Side-chain swaps in a minibinder against a C2 domain-containing protein

The target is a C2 domain-containing protein from Mesangiospermae.

Target sequence: MATTSRALEVTVISGEGLRLNRRRPVKKNAFAVVRTNSRISRTTKTDIDGRSYPTWNEKIVLEFPSHERFLTVEVHCKTYSGEKVVGAVRIPATDCTGEYFPDNYLHFLSYRLRDGKGERNGIINLSVRFKVPENRVSPAMCGGGAVQWMGGPLAVEGFSSEVVIGVPVWHRYKY

Starting binder sequence: MERFRFKVVYEGSFKIHLKQLAEELKDKPEGLYEVTVLFKDQDEPIKLQITYRLVKVGGKPTLIPVKVEPLPLN

Predicted structure:
Amino acid sequence: MATTSRALEVTVISGEGLRLNRRRPVKKNAFAVVRTNSRISRTTKTDIDGRSYPTWNEKIVLEFPSHERFLTVEVHCKTYSGEKVVGAVRIPATDCTGEYFPDNYLHFLSYRLRDGKGERNGIINLSVRFKVPENRVSPAMCGGGAVQWMGGPLAVEGFSSEVVIGVPVWHRYKY
Amino acid sequence: MERFRFKVVYEGSFKIHLKQLAEELKDKPEGLYEVTVLFKDQDEPIKLQITYRLVKVGGKPTLIPVKVEPLPLN
Repeated sequence: MATTSRALEVTVISGEGLRLNRRRPVKKNAFAVVRTNSRISRTTKTDIDGRSYPTWNEKIVLEFPSHERFLTVEVHCKTYSGEKVVGAVRIPATDCTGEYFPDNYLHFLSYRLRDGKGERNGIINLSVRFKVPENRVSPAMCGGGAVQWMGGPLAVEGFSSEVVIGVPVWHRYKY
Repeated sequence: MERFRFKVVYEGSFKIHLKQLAEELKDKPEGLYEVTVLFKDQDEPIKLQITYRLVKVGGKPTLIPVKVEPLPLN
């Protein structure tokens, strides 16, 4: 048993461009399976009519044993002949925490899904974070725990004190 | 160029992640909040760090992106 319990919070946000095969898109009934190993998994609700772009926005909490190095996400759909695996991705744990980020830091991840032949099939959008056990709270996270970083206060000071009505210059180039 | 691909990832992530982030932060104090965004198609991964300013006008959380910075890949 691991010496420190690590709870992994995964929000399965959405899928994009999912196909049943090369010619046919997923029409309905997509769901995702999130797995830390062969014995620990959770399944989202089925998005009945989201077609090839299902939206779940479903928060899942799993135990992540300290010796595991990957998180697996599989997308399935239910068909008349049974359940079909649409695609999967194996996500290294280092994408979820990084050695330089505190616990509870929220990471948004968008990954290419691949089918059993290794062919590209859609994208899965997630957010992840490792949570601190409830009975132990890091002083660095005392401000709320959702998203927090000790980054450059200079940009903070500039915006907070100026009460900027518009967006920063680099926002002018979006869209 | 790399700059074009960063713009595409930033724009896509904004639409996907903002709703969840607003929900996560609805009860938090105004201020700056930071997340990473990783887009990983095994051929060309892109990682960004985005800083949002949380403002509550009439109690409604609004997130304003104030800094977008590429991060090195692991």

All structures and binding outcomes here are computed from models of the complex, not measured.

1. The first variant makes swaps K15E, Q20N and R53L in the starting binder. Binder Gln20, in the helix, rests against target Thr11 and Phe108 and hydrogen-bonds to Ser127, while binder Lys15 and Arg53 make no steady contact. The predicted effect is strongly unfavorable for binding. No reliable pose emerges, so the loss cannot be traced to one swap, and the starting design remains the running best.

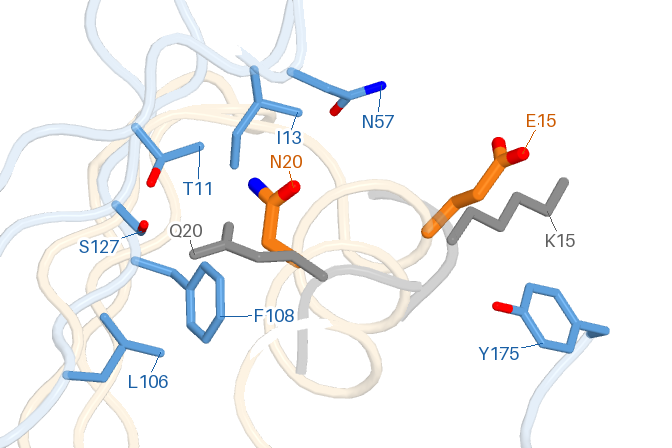
Q20N and K15E on the earlier pose, with old side chains gray, new ones orange and target residues, including Thr11, Phe108 and Ser127, blue. The close-ups each come from a single predicted structure, whose polar contacts are dashed; the description keeps to bonds found in a majority of the models.

2. Q42E alters a binder loop residue that grazes target Arg114, and R53L a second-strand residue with no steady contact. With these swaps, the binder is predicted to hold the target more firmly. The pose shifts and Glu42 forms a salt bridge with target Arg120, while Leu53 finds no lasting partner. An acid beside this arginine patch plausibly explains the gain, although neither swap is isolated. Both are carried forward.

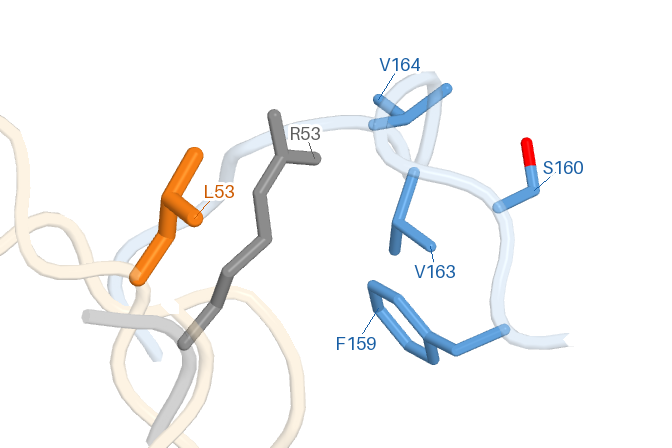
R53L, with target Phe159, Ser160, Val163 and Val164.

3. L32V and T36Q lie in the binder's first strand. Leu32 has no steady contact, whereas Thr36 touches target Phe101 and Tyr105, hydrogen-bonds to His107 and pairs with the Phe108 backbone. This variant should bind much less tightly than the running best. It cannot be placed with confidence, leaving the cause open, and is dropped.

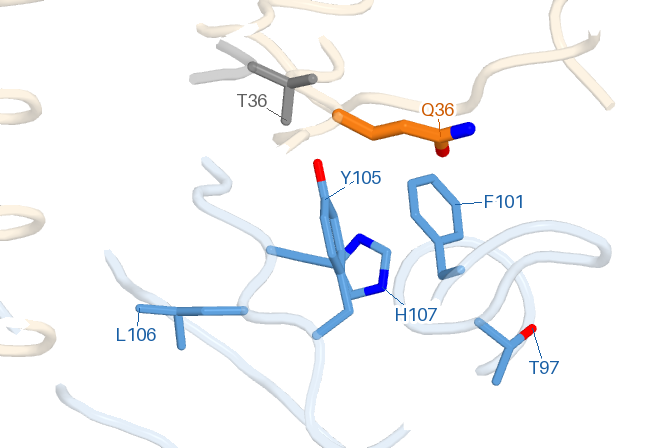
T36Q, with target Phe101, Tyr105 and His107.

4. In the same strand, L32A shortens the unengaged Leu32, and E34L replaces a glutamate hydrogen-bonded to target Tyr105. Modelled against the target, the variant shows a loss in affinity. Leu34 lies against Tyr105 in a shifted pose, and binder Thr36 trades its contacts with target Phe101 and His107 for hydrogen bonds to Tyr105. Leucine's side chain cannot hydrogen-bond, which may prompt this rearrangement. Neither swap is kept.

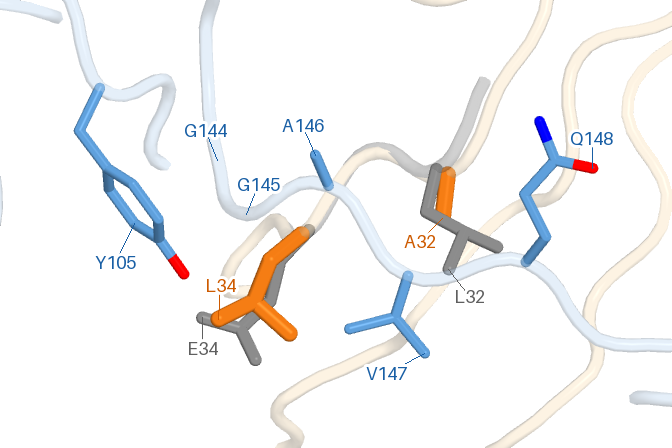
L32A and E34L, with the old binder overlaid on the new pose, near target Tyr105 and Ala146.

5. Q20N is paired with T62V. Binder Gln20 now lies against target Ile13 and Phe108, and binder Thr62, in the third strand, has no stable partner. On this binder, the swaps are expected to loosen binding greatly. There is no dependable pose to show whether the shorter amide or the lost hydroxyl matters, and the running best stands.

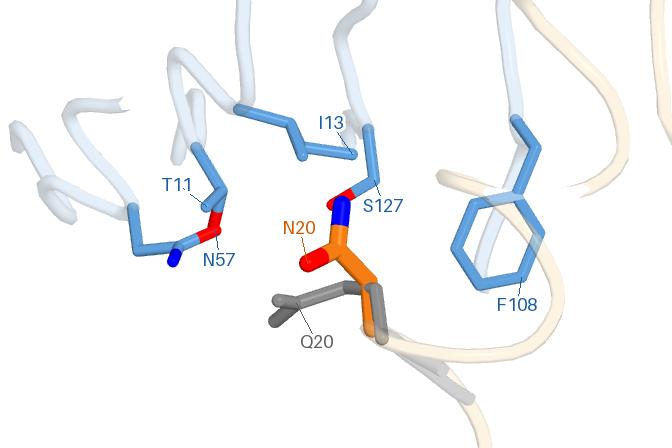
Q20N on the earlier pose, with target Ile13, Phe108 and Ser127.

6. E24A removes a helix glutamate that bridges to target Lys59 and Arg129, touches Leu106 and sits near the like-charged Glu9. E42D shortens the loop acid paired with target Arg120. The computed effect is strongly unfavorable for binding, and both are discarded. No clear pose results, but lost charge pairing at position 24 or insufficient reach at 42 could be responsible.

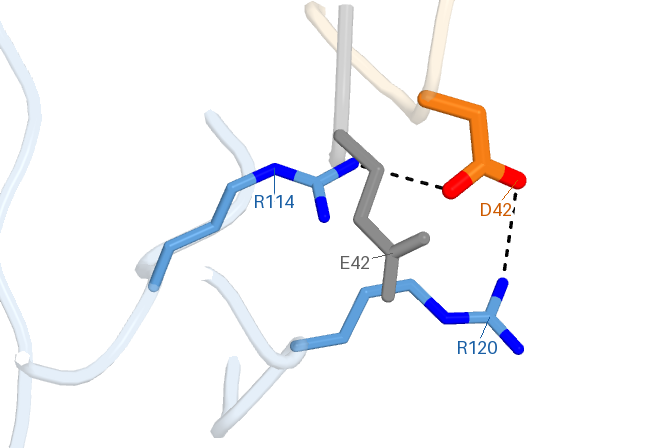
E42D, with target Arg114 and Arg120.

7. F4Y and D41E alter binder loops, where Phe4 brushes target His171 and Asp41 forms salt bridges with target Arg112 and Arg120. With these swaps, the binder is predicted to hold the target far less firmly, and neither is retained. Its placement is uncertain. Glutamate preserves the charge, so any harm at position 41 probably comes from the added length.

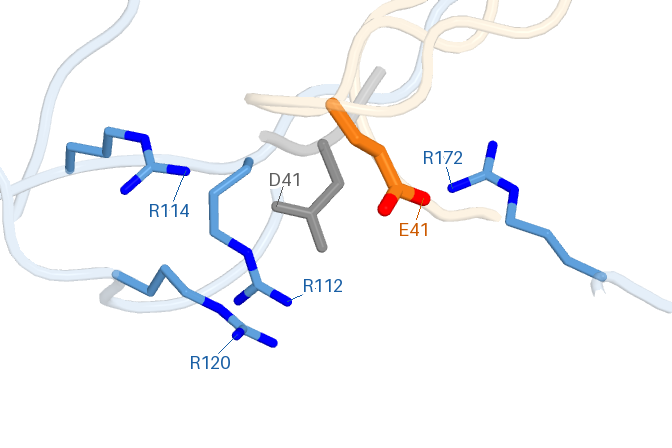
D41E on the earlier pose, with target Arg112, Arg114 and Arg120.

8. R5A truncates a loop arginine lying against target His171, and D41Q neutralizes the aspartate paired with target Arg112 and Arg120. The variant should bind much less tightly than the running best and is set aside. No trustworthy pose is available. Glutamine cannot form salt bridges, a plausible cost, though R5A may also contribute.

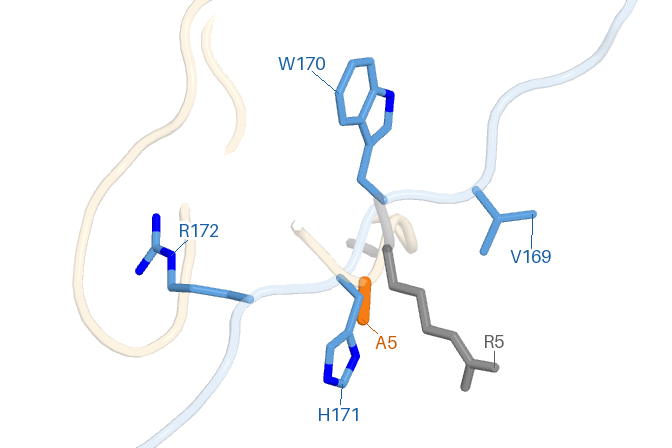
R5A on the earlier pose, with target Trp170 and His171.

9. Y33H changes a first-strand residue without steady contact, and E42G removes the side chain that bridges to target Arg120. The variant shows a large loss in computed affinity and is dropped. The binder finds no well-defined position. Glycine gives up the charge and may loosen the loop, but an effect of His33 on the binder's fold cannot be excluded.

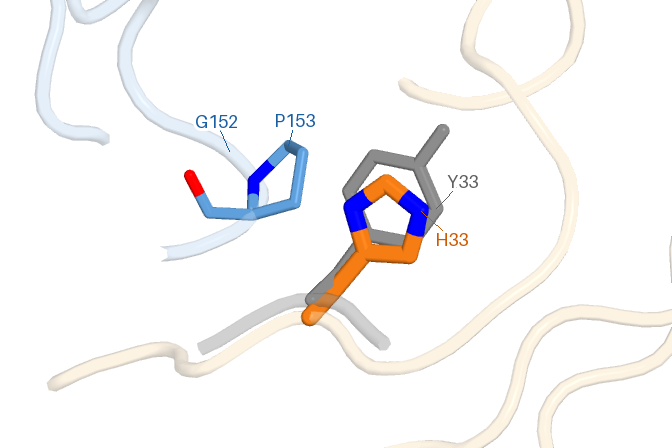
Y33H on the earlier pose, with target Gly152 and Pro153.

10. This variant combines Q20N, Q49K and P70K. Binder Gln20 touches target Ile13 and Phe108, second-strand Gln49 skims target Phe101 and Tyr105, and third-strand Pro70 rests on target Trp170. On this binder, the swaps are predicted to tighten binding. The pose shifts, Asn20 keeps both partners, Lys49 only grazes Tyr105, Lys70 has no steady contact, and binder Glu24 leaves target Leu106. These contacts do not explain the gain, but Asn20, also present in variants 1 and 5, is evidently tolerated here. All three swaps join the running best.

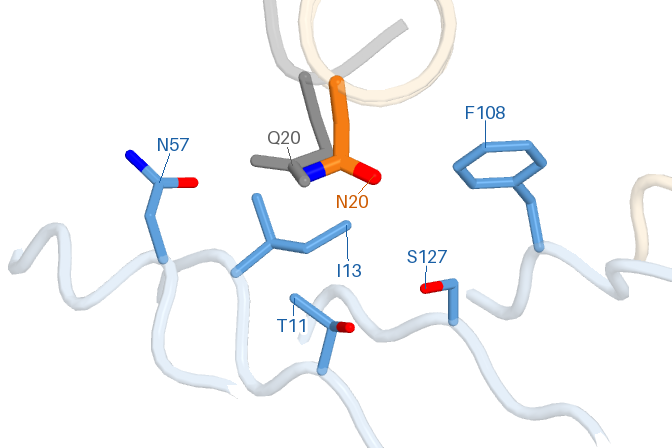
Q20N, with target Thr11, Ile13 and Phe108.

11. H17V replaces a helix histidine that touches target Phe108 and hydrogen-bonds to Ser110. T36N replaces the threonine that contacts target Phe101, Tyr105 and His107 and pairs with the Leu106 and Phe108 backbone. The predicted effect is strongly unfavorable for binding, and neither is kept. The pose is unresolved. Valine generally suits helices poorly, as asparagine does strands, so either could disturb the binding surface.

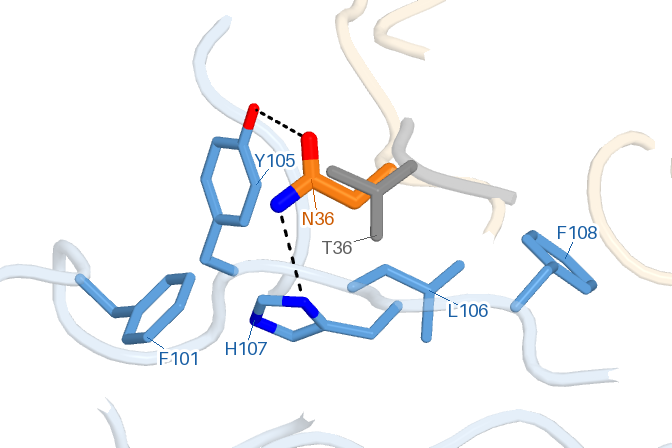
T36N, with target Phe101, Tyr105, His107 and Phe108.

12. E2D, E34A and F39Y are made together. Binder Glu2, in a loop, has no steady partner; in the first strand, Glu34 hydrogen-bonds to target Tyr105 and Phe39 lies against target Ser110. With these swaps, the modelled binder holds the target far less firmly. In a shifted pose, Ala34 scarcely reaches Tyr105, while Tyr39 still meets Ser110. Binder Tyr10 leaves target Ser110 and Ile123, and binder Thr36 leaves target Phe101. New hydrogen bonds from binder Ser13 and Thr36 apparently fail to compensate, and the variant is discarded.

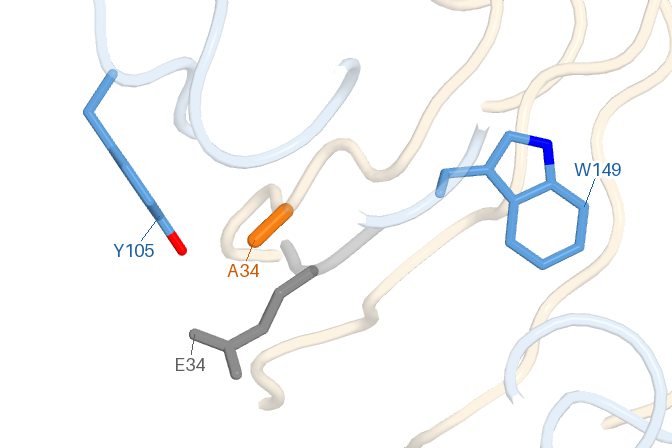
E34A, with target Tyr105 and Trp149.

13. R5W changes a loop residue now just brushing target His171. K40L replaces a first-strand lysine that bridges to target Asp95, rests on Tyr111 and pairs with the Ser110 and Arg112 backbone. The variant should bind much less tightly than the running best and is not retained. No reliable pose is obtained; the missing positive charge is a plausible cause, as is the bulky tryptophan.

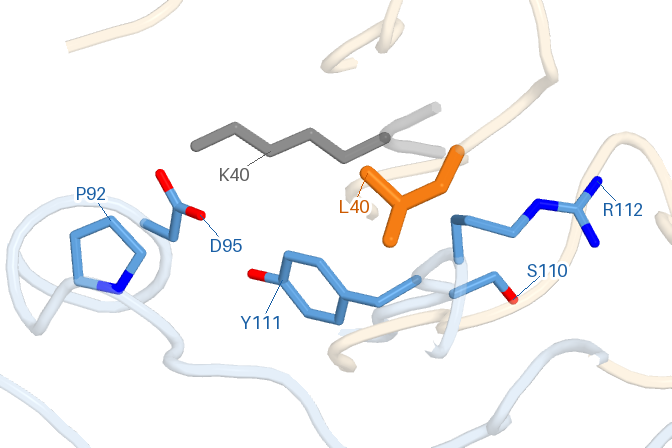
K40L on the earlier pose, with target Asp95, Tyr111 and Arg112.

14. H17W enlarges the histidine contacting target Phe108 and Ser110, and I64L alters an unengaged third-strand residue. Modelled against the target, the variant loses affinity. Trp17 spreads over target Ile13, Leu106 and Phe108 without the Ser110 hydrogen bond. The pose shifts, binder Ser13 changes partners, and binder Asn20 and Leu21 lose target Ile13 and Phe108, respectively. The larger ring may displace its neighbors. Both swaps are dropped.

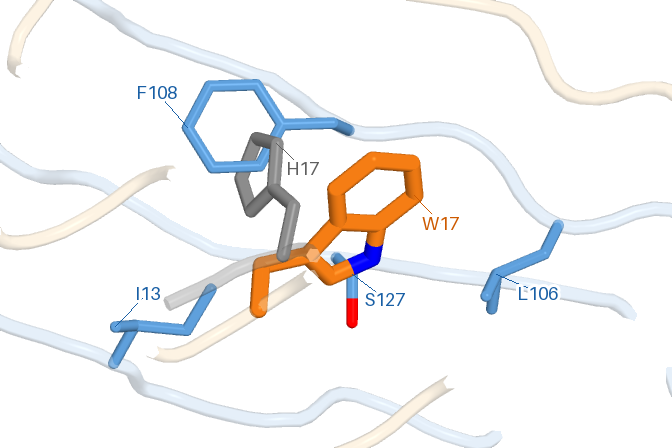
H17W, with the old binder overlaid on the new pose, near target Ile13, Leu106 and Phe108.

15. L18E, in the helix, and V68A, in the third strand, change residues with no lasting target contact. This binder is expected to bind about as well as the running best. Glu18 remains unengaged, and Ala68 grazes target Val164 and Gly166. The binder's N-terminus gains contacts with target Gly166 and Val167, while binder Tyr10 loses target Ser110. Both swapped positions seem peripheral, and the running best is unchanged.

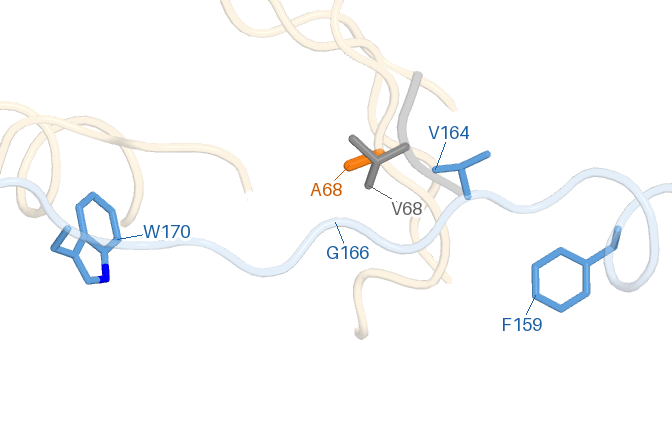
V68A, with target Val164, Gly166 and Trp170.

16. This variant carries E2Y, E34K and V66I. Binder Glu34 touches and hydrogen-bonds to target Tyr105, while binder Glu2 and third-strand Val66 lack steady contacts. The computed effect is strongly unfavorable for binding, and none is kept. Although the pose is uncertain, every variant replacing Glu34 fares worse, suggesting that the glutamate matters.

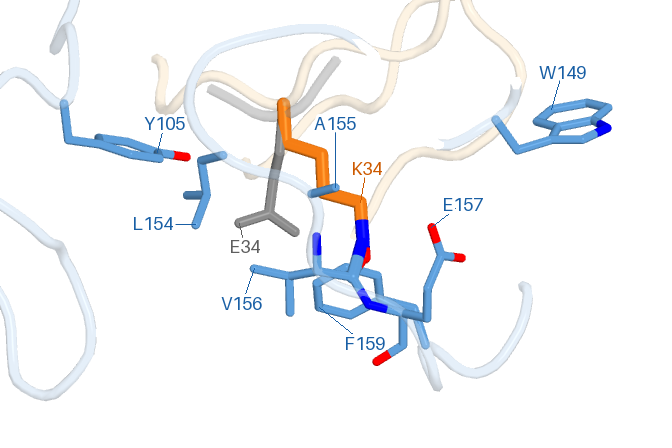
E34K, with target Tyr105, Trp149 and Leu154.

17. Y10F and L21I alter helix residues, the first touching target Ser110 and Ile123 and the second target Phe108. T36H replaces the threonine contacting target Phe101 and Tyr105 through Phe108. With these swaps, the binder is predicted to hold the target about as firmly. The pose shifts, but Phe10 and Ile21 keep their partners, suggesting that similar hydrophobic groups suffice. His36 touches Phe101 and makes a backbone hydrogen bond with Tyr105 in place of threonine's bonds. Binder Glu24 loses its bridge to target Lys59 and binder Glu34 its bond to Tyr105, perhaps offset as Glu24 moves away from target Glu9 and onto Leu106. The running best stands.

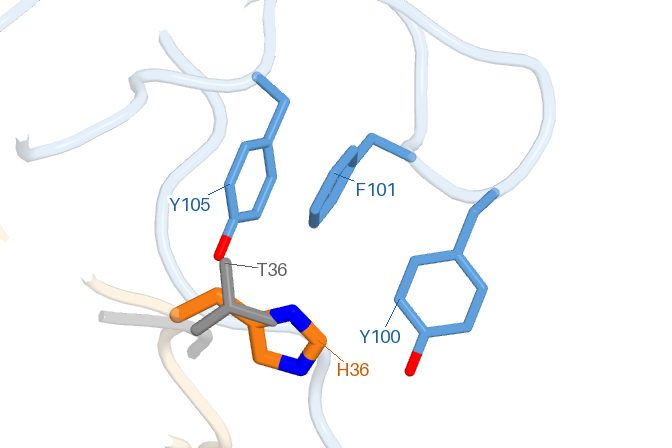
T36H, with the old binder overlaid on the new pose, near target Tyr100, Phe101 and Tyr105.

The best design overall is variant 10, which carries Q20N, Q42E, Q49K, R53L and P70K and is predicted to bind far more tightly than the start.

Final binder sequence: MERFRFKVVYEGSFKIHLKNLAEELKDKPEGLYEVTVLFKDEDEPIKLKITYLLVKVGGKPTLIPVKVEKLPLN

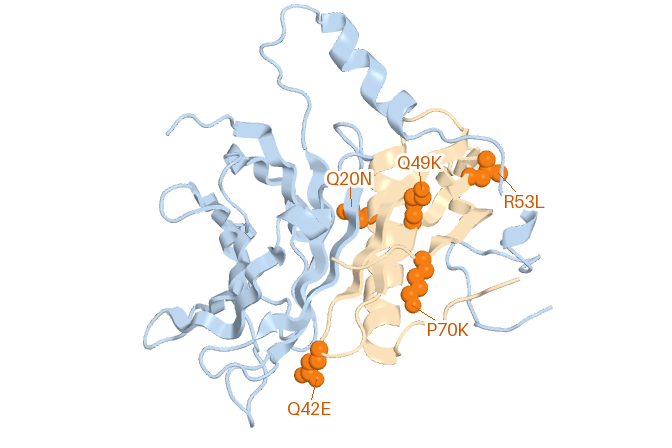
The final complex, with the target pale blue, the binder pale orange and side chains differing from the start as orange spheres.

The predictions favor a binder whose first strand pairs, through the backbone of Thr36, Leu38 and Lys40, with target Leu106 through Arg112. Binder His17, Asn20, Leu21, Val35 and Val37 cover target Phe108, and an aromatic ring at binder position 10 meets target Ile123. Around this core, they favor complementary charges: Glu24 for target Lys59 and Arg129, Lys40 for target Asp95, and Asp41 and Glu42 for target Arg112, Arg114 and Arg120. Hydrogen-bonding side chains appear preferred at binder positions 17 and 34, facing target Ser110 and Tyr105.

The predictions disfavor variants that remove these charges, resize the loop acids, replace Glu34 or put valine or tryptophan at position 17. Position 36 accommodates threonine or histidine, whereas glutamine and asparagine appear only in variants with large predicted losses. Because every variant combines swaps, each of these single-position preferences remains an inference.